# Designing a minibinder against 5-carboxymethyl-2-hydroxymuconate isomerase

The target is 5-carboxymethyl-2-hydroxymuconate isomerase from Micromonosporaceae.

Target sequence: MPQIVVSYSADLEAHLDRAGFARKLHESASPMINAKLQDFKTRFLPIGEYVIGTGEESDRLLHVDFGLLDGRTEEIRERVGELVLELLRESLAEDAPPPVHITVEVREMHRGSFRKHITG

Starting minibinder: MAALERELRRLVAEFERFRAEYARNGFTPEFGRRLKAFSREIDAFVRRARREGFPSPELRALIEGVDALQGPGND

Predicted starting complex, target first:
């Protein structure tokens, strides 16, 4: 059930290996959090308008919200955050225009209200 | 350190009861609520252990065991 949202400054698109990031994240996180590969859902949201700080610079953002069902320990949530940051840094090309603000949040999803259905 | 070791043994014994219950009954909503509360108890113990310099391979194994029972495979 991991629900993963990658928000990024739209002009980073040519500098971010999105498919590689998702594949590596799903493969690495699956055994770490004991989740099936098929349950990982990563989406990419290019952001055309945003403000960082005062808005006076040409800074860029790259943020991941990694949602996972509640009940796991803080230690595992911390390890997931570290993994995501590492993979983001690896997936962003060295020639991406600096500075890029790379951030990660691991969010607990409410297990009691979560519902899922796969058609077909 | 004797108090921390005693508490860790208590937590391990408690976890073994969760594992036995899981093997018998699977993952029910009530089981999930109790295991979540237990994971919060483990979080508090880990914070205490970090403050007092109590590294333990057994604590790491306990954390891994708890998290394995709460994985999305039990949806």
């Amino acid at each position: 059930m991991p629900q993963i949202v990658v928000s990024y400054s739209a002009d980073l698109e040519a500098h971010l290996d999105r498919a590689g990031f998702a594949r590596k994240l799903h493969e690495s996180a699956s055994p770490m959090i004991n989740a099936k590969l098929q349950d990982f859902k990563t989406r990419f949201l290019p952001i055309g308008e945003y403000v960082i700080g005062t808005g006076e610079e040409s800074d860029r953002l790259l943020h991941v919200d990694f949602g996972l069902l509640d009940g796991r320990t803080e230690e595992i949530r911390e390890r997931v955050g570290e993994l995501v940051l590492e993979l983001l840094r690896e997936s962003l090309a060295e020639d991406a225009p600096p500075p890029v603000h790379i951030t990660v949040e691991v969010r607990e999803m409410h297990r009691g209200s979560f519902r899922k259905h796969i058609t077909g | 350190m004797a108090a921390l070791e005693r508490e860790l043994r208590r937590l391990v014994a408690e976890f073994e009861r969760f594992r036995a219950e899981y093997a018998r009954n699977g993952f029910t909503p009530e089981f999930g609520r109790r295991l979540k509360a237990f994971s919060r108890e483990i979080d508090a113990f880990v914070r205490r252990a970090r403050r007092e310099g109590f590294p333990s391979p057994e604590l790491r194994a306990l954390i891994e065991g708890v998290d394995a029972l709460q994985g999305p495979g039990n949806d």

All structures and changes in binding described here are computed, not measured.

## Trial 1: Ile63Leu/Asp67Met/Gly71Ile

These substitutions in the binder's third helix are predicted to destabilize the complex severely. In the parent sequence, Ile63 rests against the target's Thr73 and Glu75, while Asp67 hydrogen-bonds to both the backbone and side chain of Thr73. Methionine cannot replace those bonds, which may contribute, but the variant cannot be placed reliably and no substitution can be singled out.

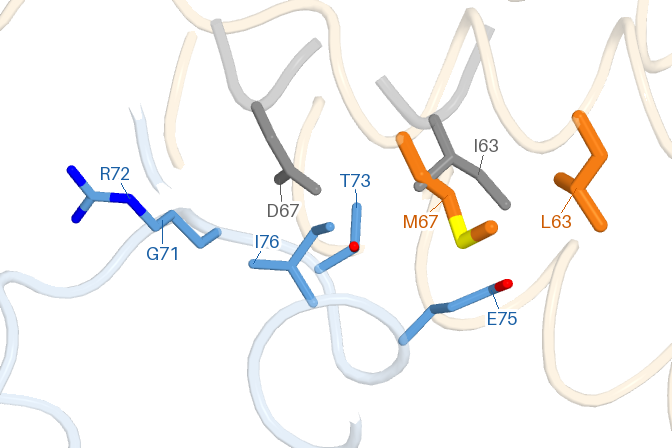
Asp67Met and Ile63Leu overlaid on the parent's pose near target Arg72, Thr73 and Glu75, with old side chains gray, new ones orange and target residues blue. Only one of the repeated predictions is pictured each time, with dashes for its possible hydrogen bonds; a bond that most other predictions lack is treated as absent in the text.

## Trial 2: Phe27Gln

Phe27Gln is expected to hurt binding. From a binder loop, Phe27 lies against the target's Arg111. The variant's pose is uncertain, but an aromatic ring is a good partner for arginine's flat, charged group, and glutamine probably makes a weaker one.

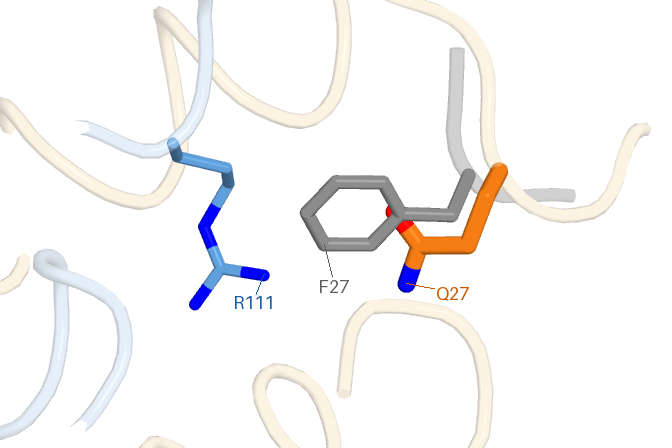
Phe27Gln beside target Arg111.

## Trial 3: Gln70Lys

Lysine at position 70 makes a poorer predicted binder. Gln70, in the third helix, lies along the target's Gly71 and Arg72 and hydrogen-bonds to the Gly71 backbone. No dependable pose emerges, though a long, positive side chain may sit badly so near Arg72.

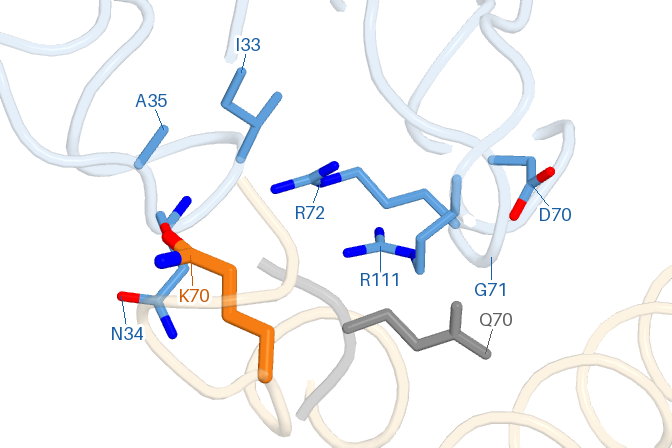
Gln70Lys near target Gly71, Arg72 and Arg111.

## Trial 4: Ile42Leu/Ala68Glu/Asp75Glu

Predicted binding is essentially unchanged, and the parent sequence stays. The binder's residue 42 only grazes target Thr73 either way. Glu68 loses the backbone hydrogen bond that Ala68 makes to target Asn34, and Glu75 comes near the like-charged target Asp39. The binder's Val66 meanwhile gains contact with Thr73, so small gains and losses may cancel.

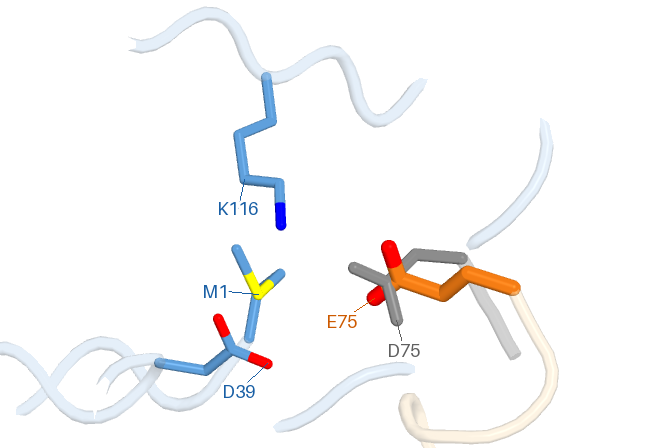
Asp75Glu with target Met1, Asp39 and Lys116.

## Trial 5: Lys36Tyr/Ser39Gln/Gly71Glu

This variant is a much poorer predicted binder. In the parent's second helix, Lys36 forms a salt bridge with target Asp70, and Ser39 hydrogen-bonds to the backbone of target Gly71. All three replacements add bulk and could crowd the target's surface, although the pose is too uncertain to show it.

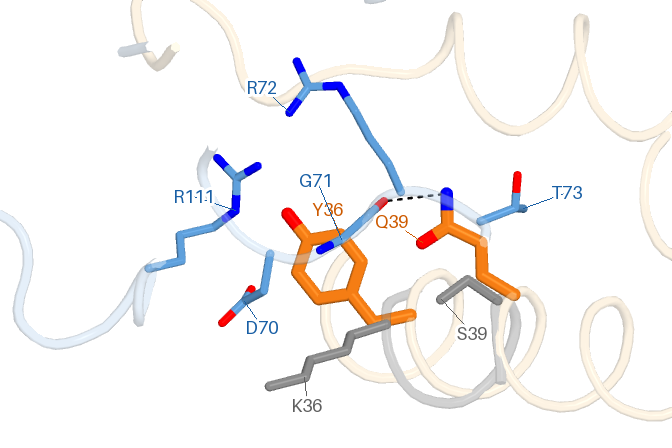
Lys36Tyr and Ser39Gln near target Asp70, Gly71 and Arg72.

## Trial 6: Arg40Tyr/Gly71Tyr/Pro72Asn

Together these are expected to hurt binding badly. Tyrosine cannot keep the salt bridge from the binder's Arg40 to target Glu108. It also puts a large ring at binder position 71, where glycine just brushes target Ile33, Asn34 and Arg72. Either could matter, and there is no trustworthy pose to decide between them.

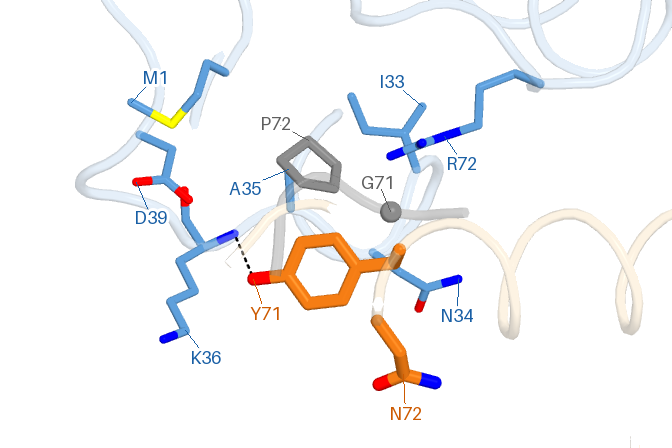
Gly71Tyr and Pro72Asn near target Ile33, Asn34 and Ala35.

## Trial 7: Asp67Glu/Gly71Ala/Pro72Ile

The combination is predicted to destabilize the complex. Glutamate keeps the charge of the binder's Asp67 but reaches farther, perhaps too far for the hydrogen bonds to target Thr73. The other two positions have only glancing contact near target Asn34 in the parent. With the variant's placement unresolved, the cause stays open.

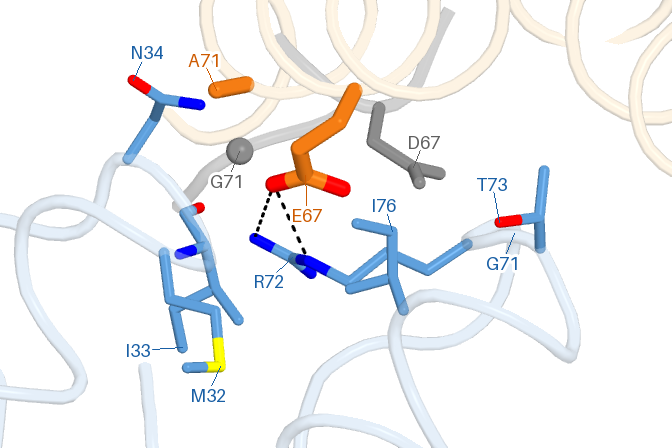
Asp67Glu and Gly71Ala near target Asn34, Arg72 and Thr73.

## Trial 8: Asp67Ile

On its own, Asp67Ile gives a poorer predicted binder, with no reliable pose. Aspartate fits against target Arg72, Thr73 and Ile76 while hydrogen-bonding to Thr73, and isoleucine's side chain can form no such bonds. Alongside the methionine and glutamate variants, this suggests that the site favors a short hydrogen-bond acceptor.

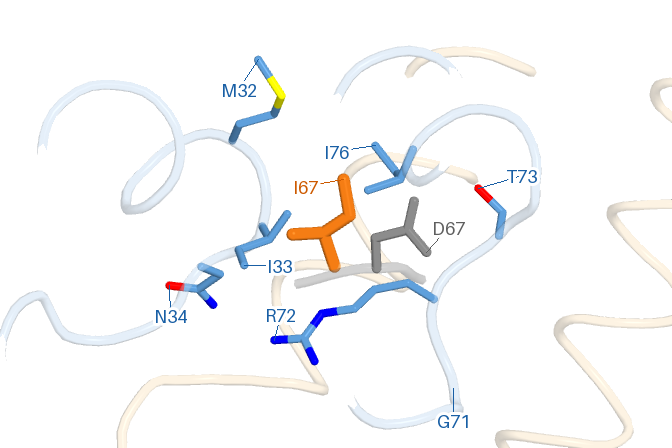
Asp67Ile beside target Arg72, Thr73 and Ile76.

## Trial 9: Lys36Leu/Ser39His/Ile63Asn

A large loss of binding is predicted. Leucine removes the charge that pairs with target Asp70, histidine puts a ring where the small Ser39 meets target Gly71, and asparagine makes the contact with target Thr73 and Glu75 polar. The variant has no convincing pose, and the three effects cannot be separated.

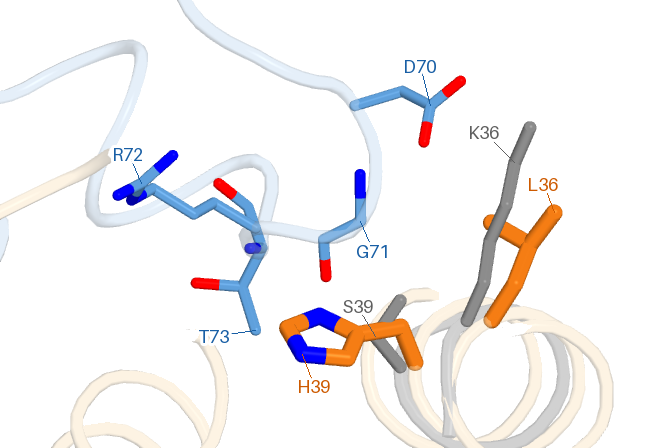
Lys36Leu and Ser39His overlaid on the parent's pose near target Asp70 and Gly71.

## Trial 10: Gln70Glu

Gln70Glu is predicted to destabilize the complex strongly. Glutamate has nearly the shape of glutamine, but it cannot donate a hydrogen bond and would hold a negative charge against the target's loop at Gly71, near Asp70. The pose is uncertain, but since lysine also fares poorly, this spot may be unsuited to long, charged side chains.

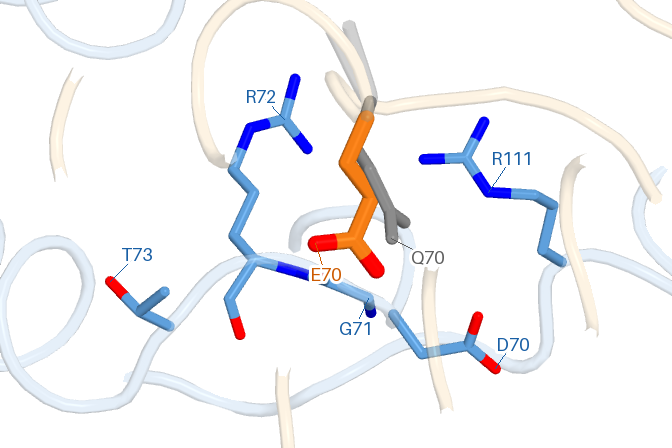
Gln70Glu overlaid on the parent's pose near target Asp70, Gly71 and Arg72.

## Trial 11: Gln70Ala

Alanine here is predicted to stabilize the complex, and the variant becomes the parent sequence. Ala70 gives up the hydrogen bond to target Gly71 but stays against Gly71 and Arg72, and its backbone now hydrogen-bonds to target Arg111.

Elsewhere, the binder's Val66 gains contact with target Thr73, while its Lys36 and Ser39 lose their interactions with Gly71 and its Asp67 eases away from Arg72. A small side chain may let the helix settle more comfortably, which appears to be worth more than glutamine's hydrogen bond.

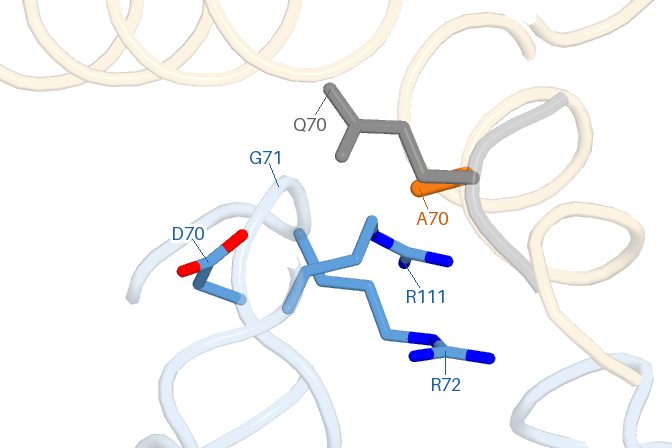
Gln70Ala with target Gly71, Arg72 and Arg111.

## Trial 12: Pro29Arg

Pro29Arg makes no appreciable difference to predicted binding and is not kept. Pro29, in the binder's second helix, has no lasting contact with the target. Arginine comes near the like-charged target Arg115, but an exposed, flexible side chain can probably avoid much of the repulsion.

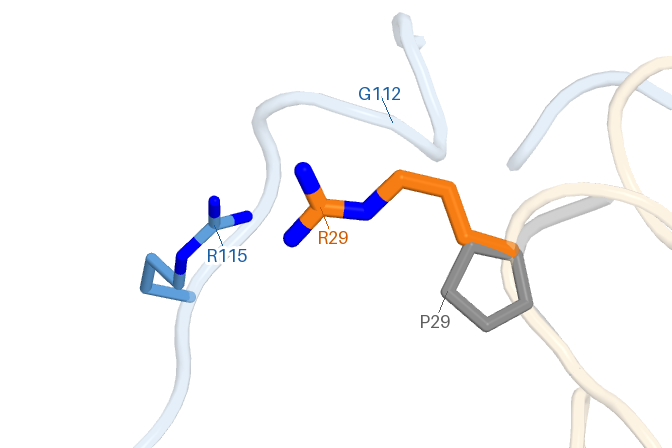
Pro29Arg near target Gly112 and Arg115.

## Trial 13: Leu35Ile/Pro72Gln/Asn74Asp

This trio is expected to help binding, and all three substitutions enter the parent sequence. Binder residues 35 and 72 remain marginal, near target Gly71 and Asn34 respectively. Position 74, late in the third helix, changes more. Where asparagine only skims target Leu69 and Arg111, aspartate sits against Leu69, forms salt bridges with Arg72 and Arg111, and hydrogen-bonds to the Met1 backbone.

The binder's Arg50 also gains a salt bridge to target Glu75. An acid between target arginines is a plausible reason for the gain, though Asn74Asp is not tested alone.

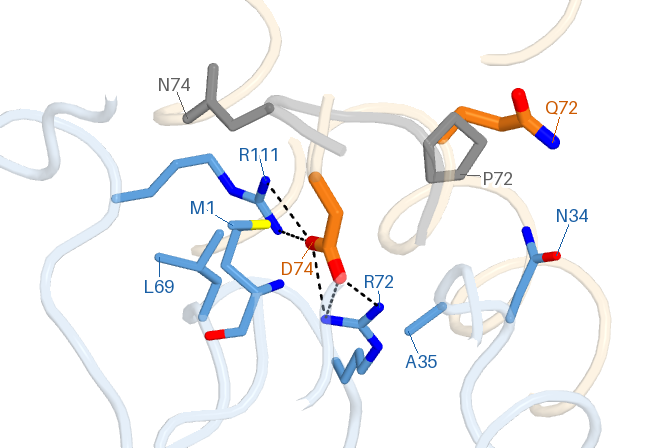
Asn74Asp and Pro72Gln with target Asn34, Leu69, Arg72 and Arg111.

## Trial 14: Lys36Leu/Ile42Val/Gly71Ala

The result is a better predicted binder, which takes over as the parent sequence. The binder's Leu36 trades the salt bridge with target Asp70 for contact across both Asp70 and Gly71. Its Ala71 rests against target Asn34, and its Val42 draws back from Thr73. The hydrogen bonds from binder Ala68 to Asn34 and from binder Asp74 to Met1 are lost.

Closer nonpolar contact may outweigh these losses, and alanine generally favors a helix more than glycine does. Lys36Leu and Gly71Ala each appear earlier in unfavorable combinations, a reminder that a group's outcome is no verdict on each member.

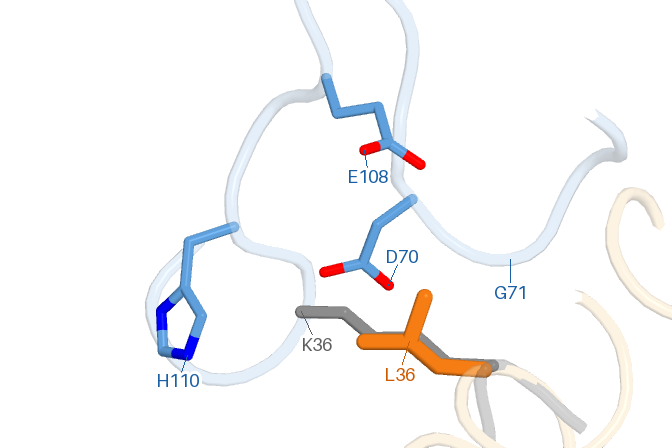
Lys36Leu beside target Asp70 and Gly71.

## Trial 15: Ile35Phe/Asp43Gly/Asp75Asn

These substitutions are predicted to destabilize the complex. In the parent's second helix, Asp43 lies against target Thr73 and Glu74, hydrogen-bonds to the Glu74 backbone and forms a salt bridge with Arg77. Glycine keeps only a faint contact with Glu74, which may account for much of the loss.

The binder's Asn75 also turns a salt bridge with target Lys36 into a hydrogen bond, while Phe35 remains peripheral. Binder Ser39 gains contacts with target Gly71 and Arg72 as Leu36 loses its contact with Gly71.

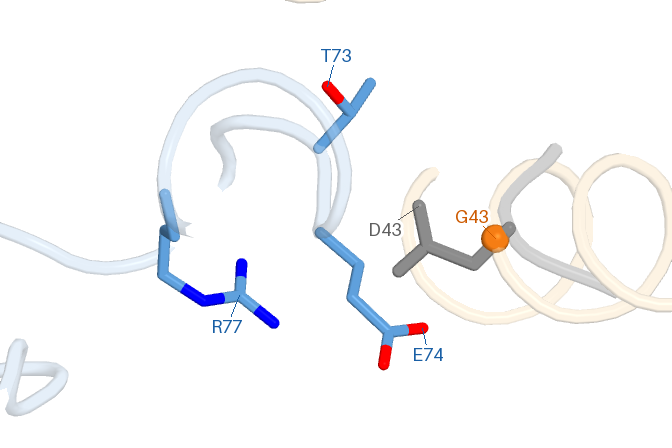
Asp43Gly with target Thr73, Glu74 and Arg77.

## Trial 16: Arg40Ala/Ile63Val/Ala70Tyr

Binding is expected to suffer greatly. Alanine removes the binder's salt bridge to target Glu108, valine trims the side chain facing target Thr73 and Glu75, and tyrosine adds bulk against target Gly71 and Arg72. The outcome fits a preference for a small residue at position 70, but there is no reliable pose and all three may contribute.

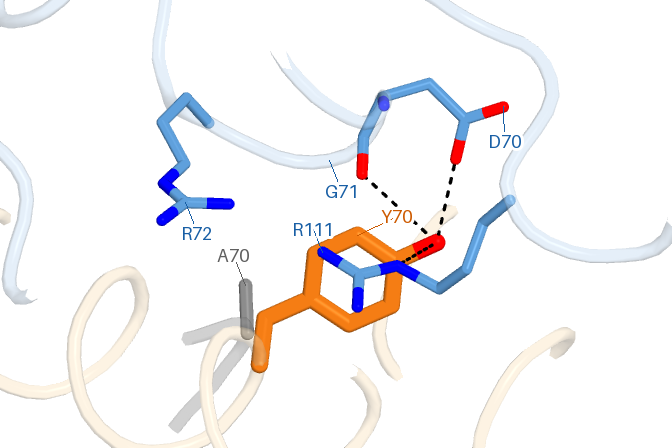
Ala70Tyr near target Gly71, Arg72 and Arg111.

## Trial 17: Ser39Gly

Ser39Gly alone yields a far poorer predicted binder. In the current parent, Ser39 again hydrogen-bonds to the backbone of target Gly71, whereas glycine makes no persistent contact. The binder's Leu36 also loses contact with Gly71 and its Asp43 loses the salt bridge to target Arg77, although Asp67 regains contact with Arg72.

The hydrogen bond may not be the whole story, since Gln70Ala improves the prediction while losing it. Glycine could also loosen the second helix.

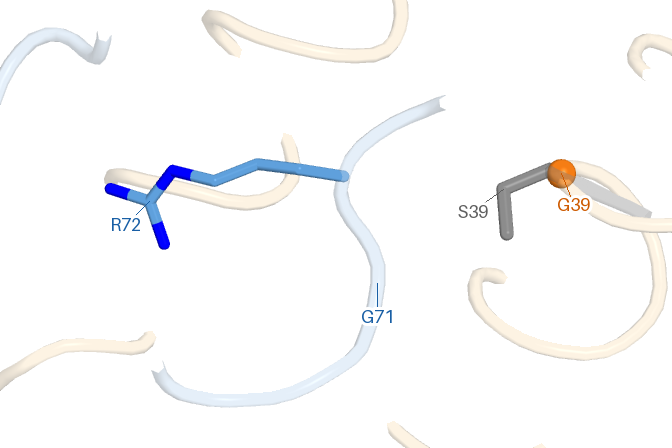
Ser39Gly beside target Gly71 and Arg72.

## Trial 18: Arg40Ile

Isoleucine at position 40 is expected to hurt. The binder's Arg40 reaches Glu108 on a target strand, despite lying near the like-charged Arg77, while isoleucine makes no sustained contact. The salt bridge seems to be worth more than the repulsion costs, in line with the variants carrying tyrosine or alanine here.

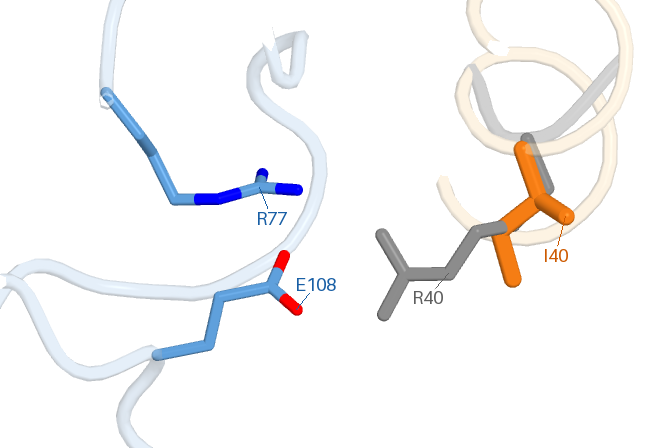
Arg40Ile with target Arg77 and Glu108.

## Trial 19: Ile35Leu/Val46Thr/Arg48Glu

Predicted binding holds about level, so the parent sequence is retained. All three positions lie in the binder's second helix, at or beyond the edge of the interface. Residue 35 loses its faint contact with target Gly71, residue 46 skirts target Glu75 either way, and residue 48 stays clear of the target. Leu36 also slips off Gly71, with little apparent cost.

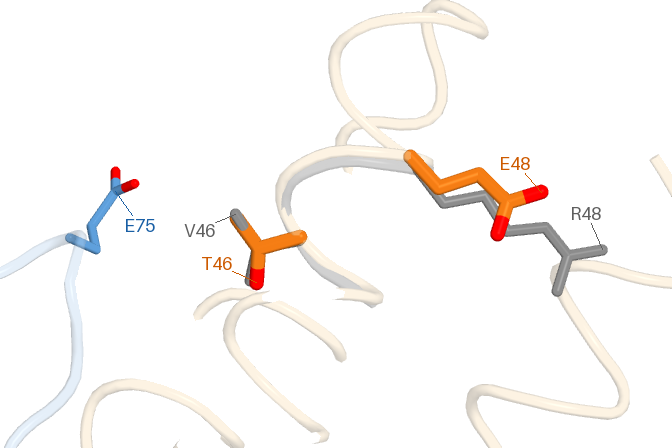
Val46Thr and Arg48Glu with target Glu75.

## The final design

The best design is the one from trial 14, which carries Leu35Ile/Lys36Leu/Ile42Val/Gln70Ala/Gly71Ala/Pro72Gln/Asn74Asp. It is a far better predicted binder than the starting sequence, and its interface is modelled with confidence.

Final sequence: MAALERELRRLVAEFERFRAEYARNGFTPEFGRRILAFSREVDAFVRRARREGFPSPELRALIEGVDALAAQGDD

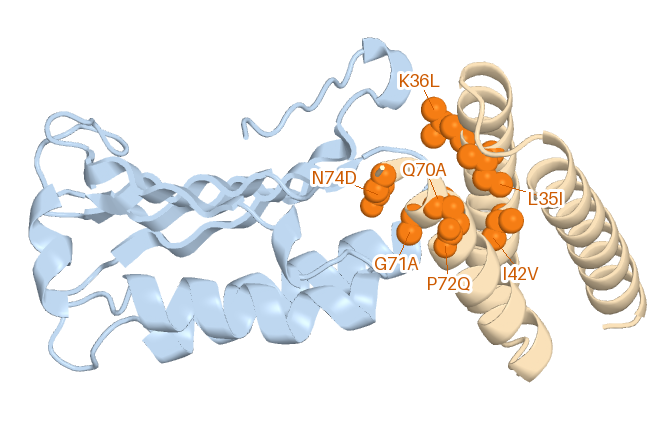
The final complex, with the target pale blue, the binder pale orange and side chains that differ from the start shown as orange spheres.

## What this target wants from a binder

The predictions favor two helices gripping the target's loop from Asp70 to Thr73 and the start of the helix that follows. Short polar side chains on the binder anchor this grip: Ser39 to the backbone of target Gly71, Asp67 to Thr73, and Asp43 to the Glu74 backbone and Arg77. Single substitutions support the first two, while the evidence for Asp43 comes from a combination.

Around these anchors, the models favor a small alanine at binder position 70 and an aromatic Phe27 against target Arg111. Leu36, Ile63, Val66 and Ala71 supply further nonpolar contact, though none is tested alone.

Complementary charges complete the modelled interface. The binder's Arg40 pairs with target Glu108, its Arg47 and Arg50 meet target Glu74, Glu75 and Glu78, and its Asp74 bridges target Arg72 and Arg111.

The predictions argue against long, charged side chains at binder position 70, glycine at 39, and giving up Phe27, Arg40 or Asp67. Bulky residues at 39, 70 and 71 also look risky, although they appear only in combinations. Binder positions 29, 35, 42, 46 and 48 seem more forgiving.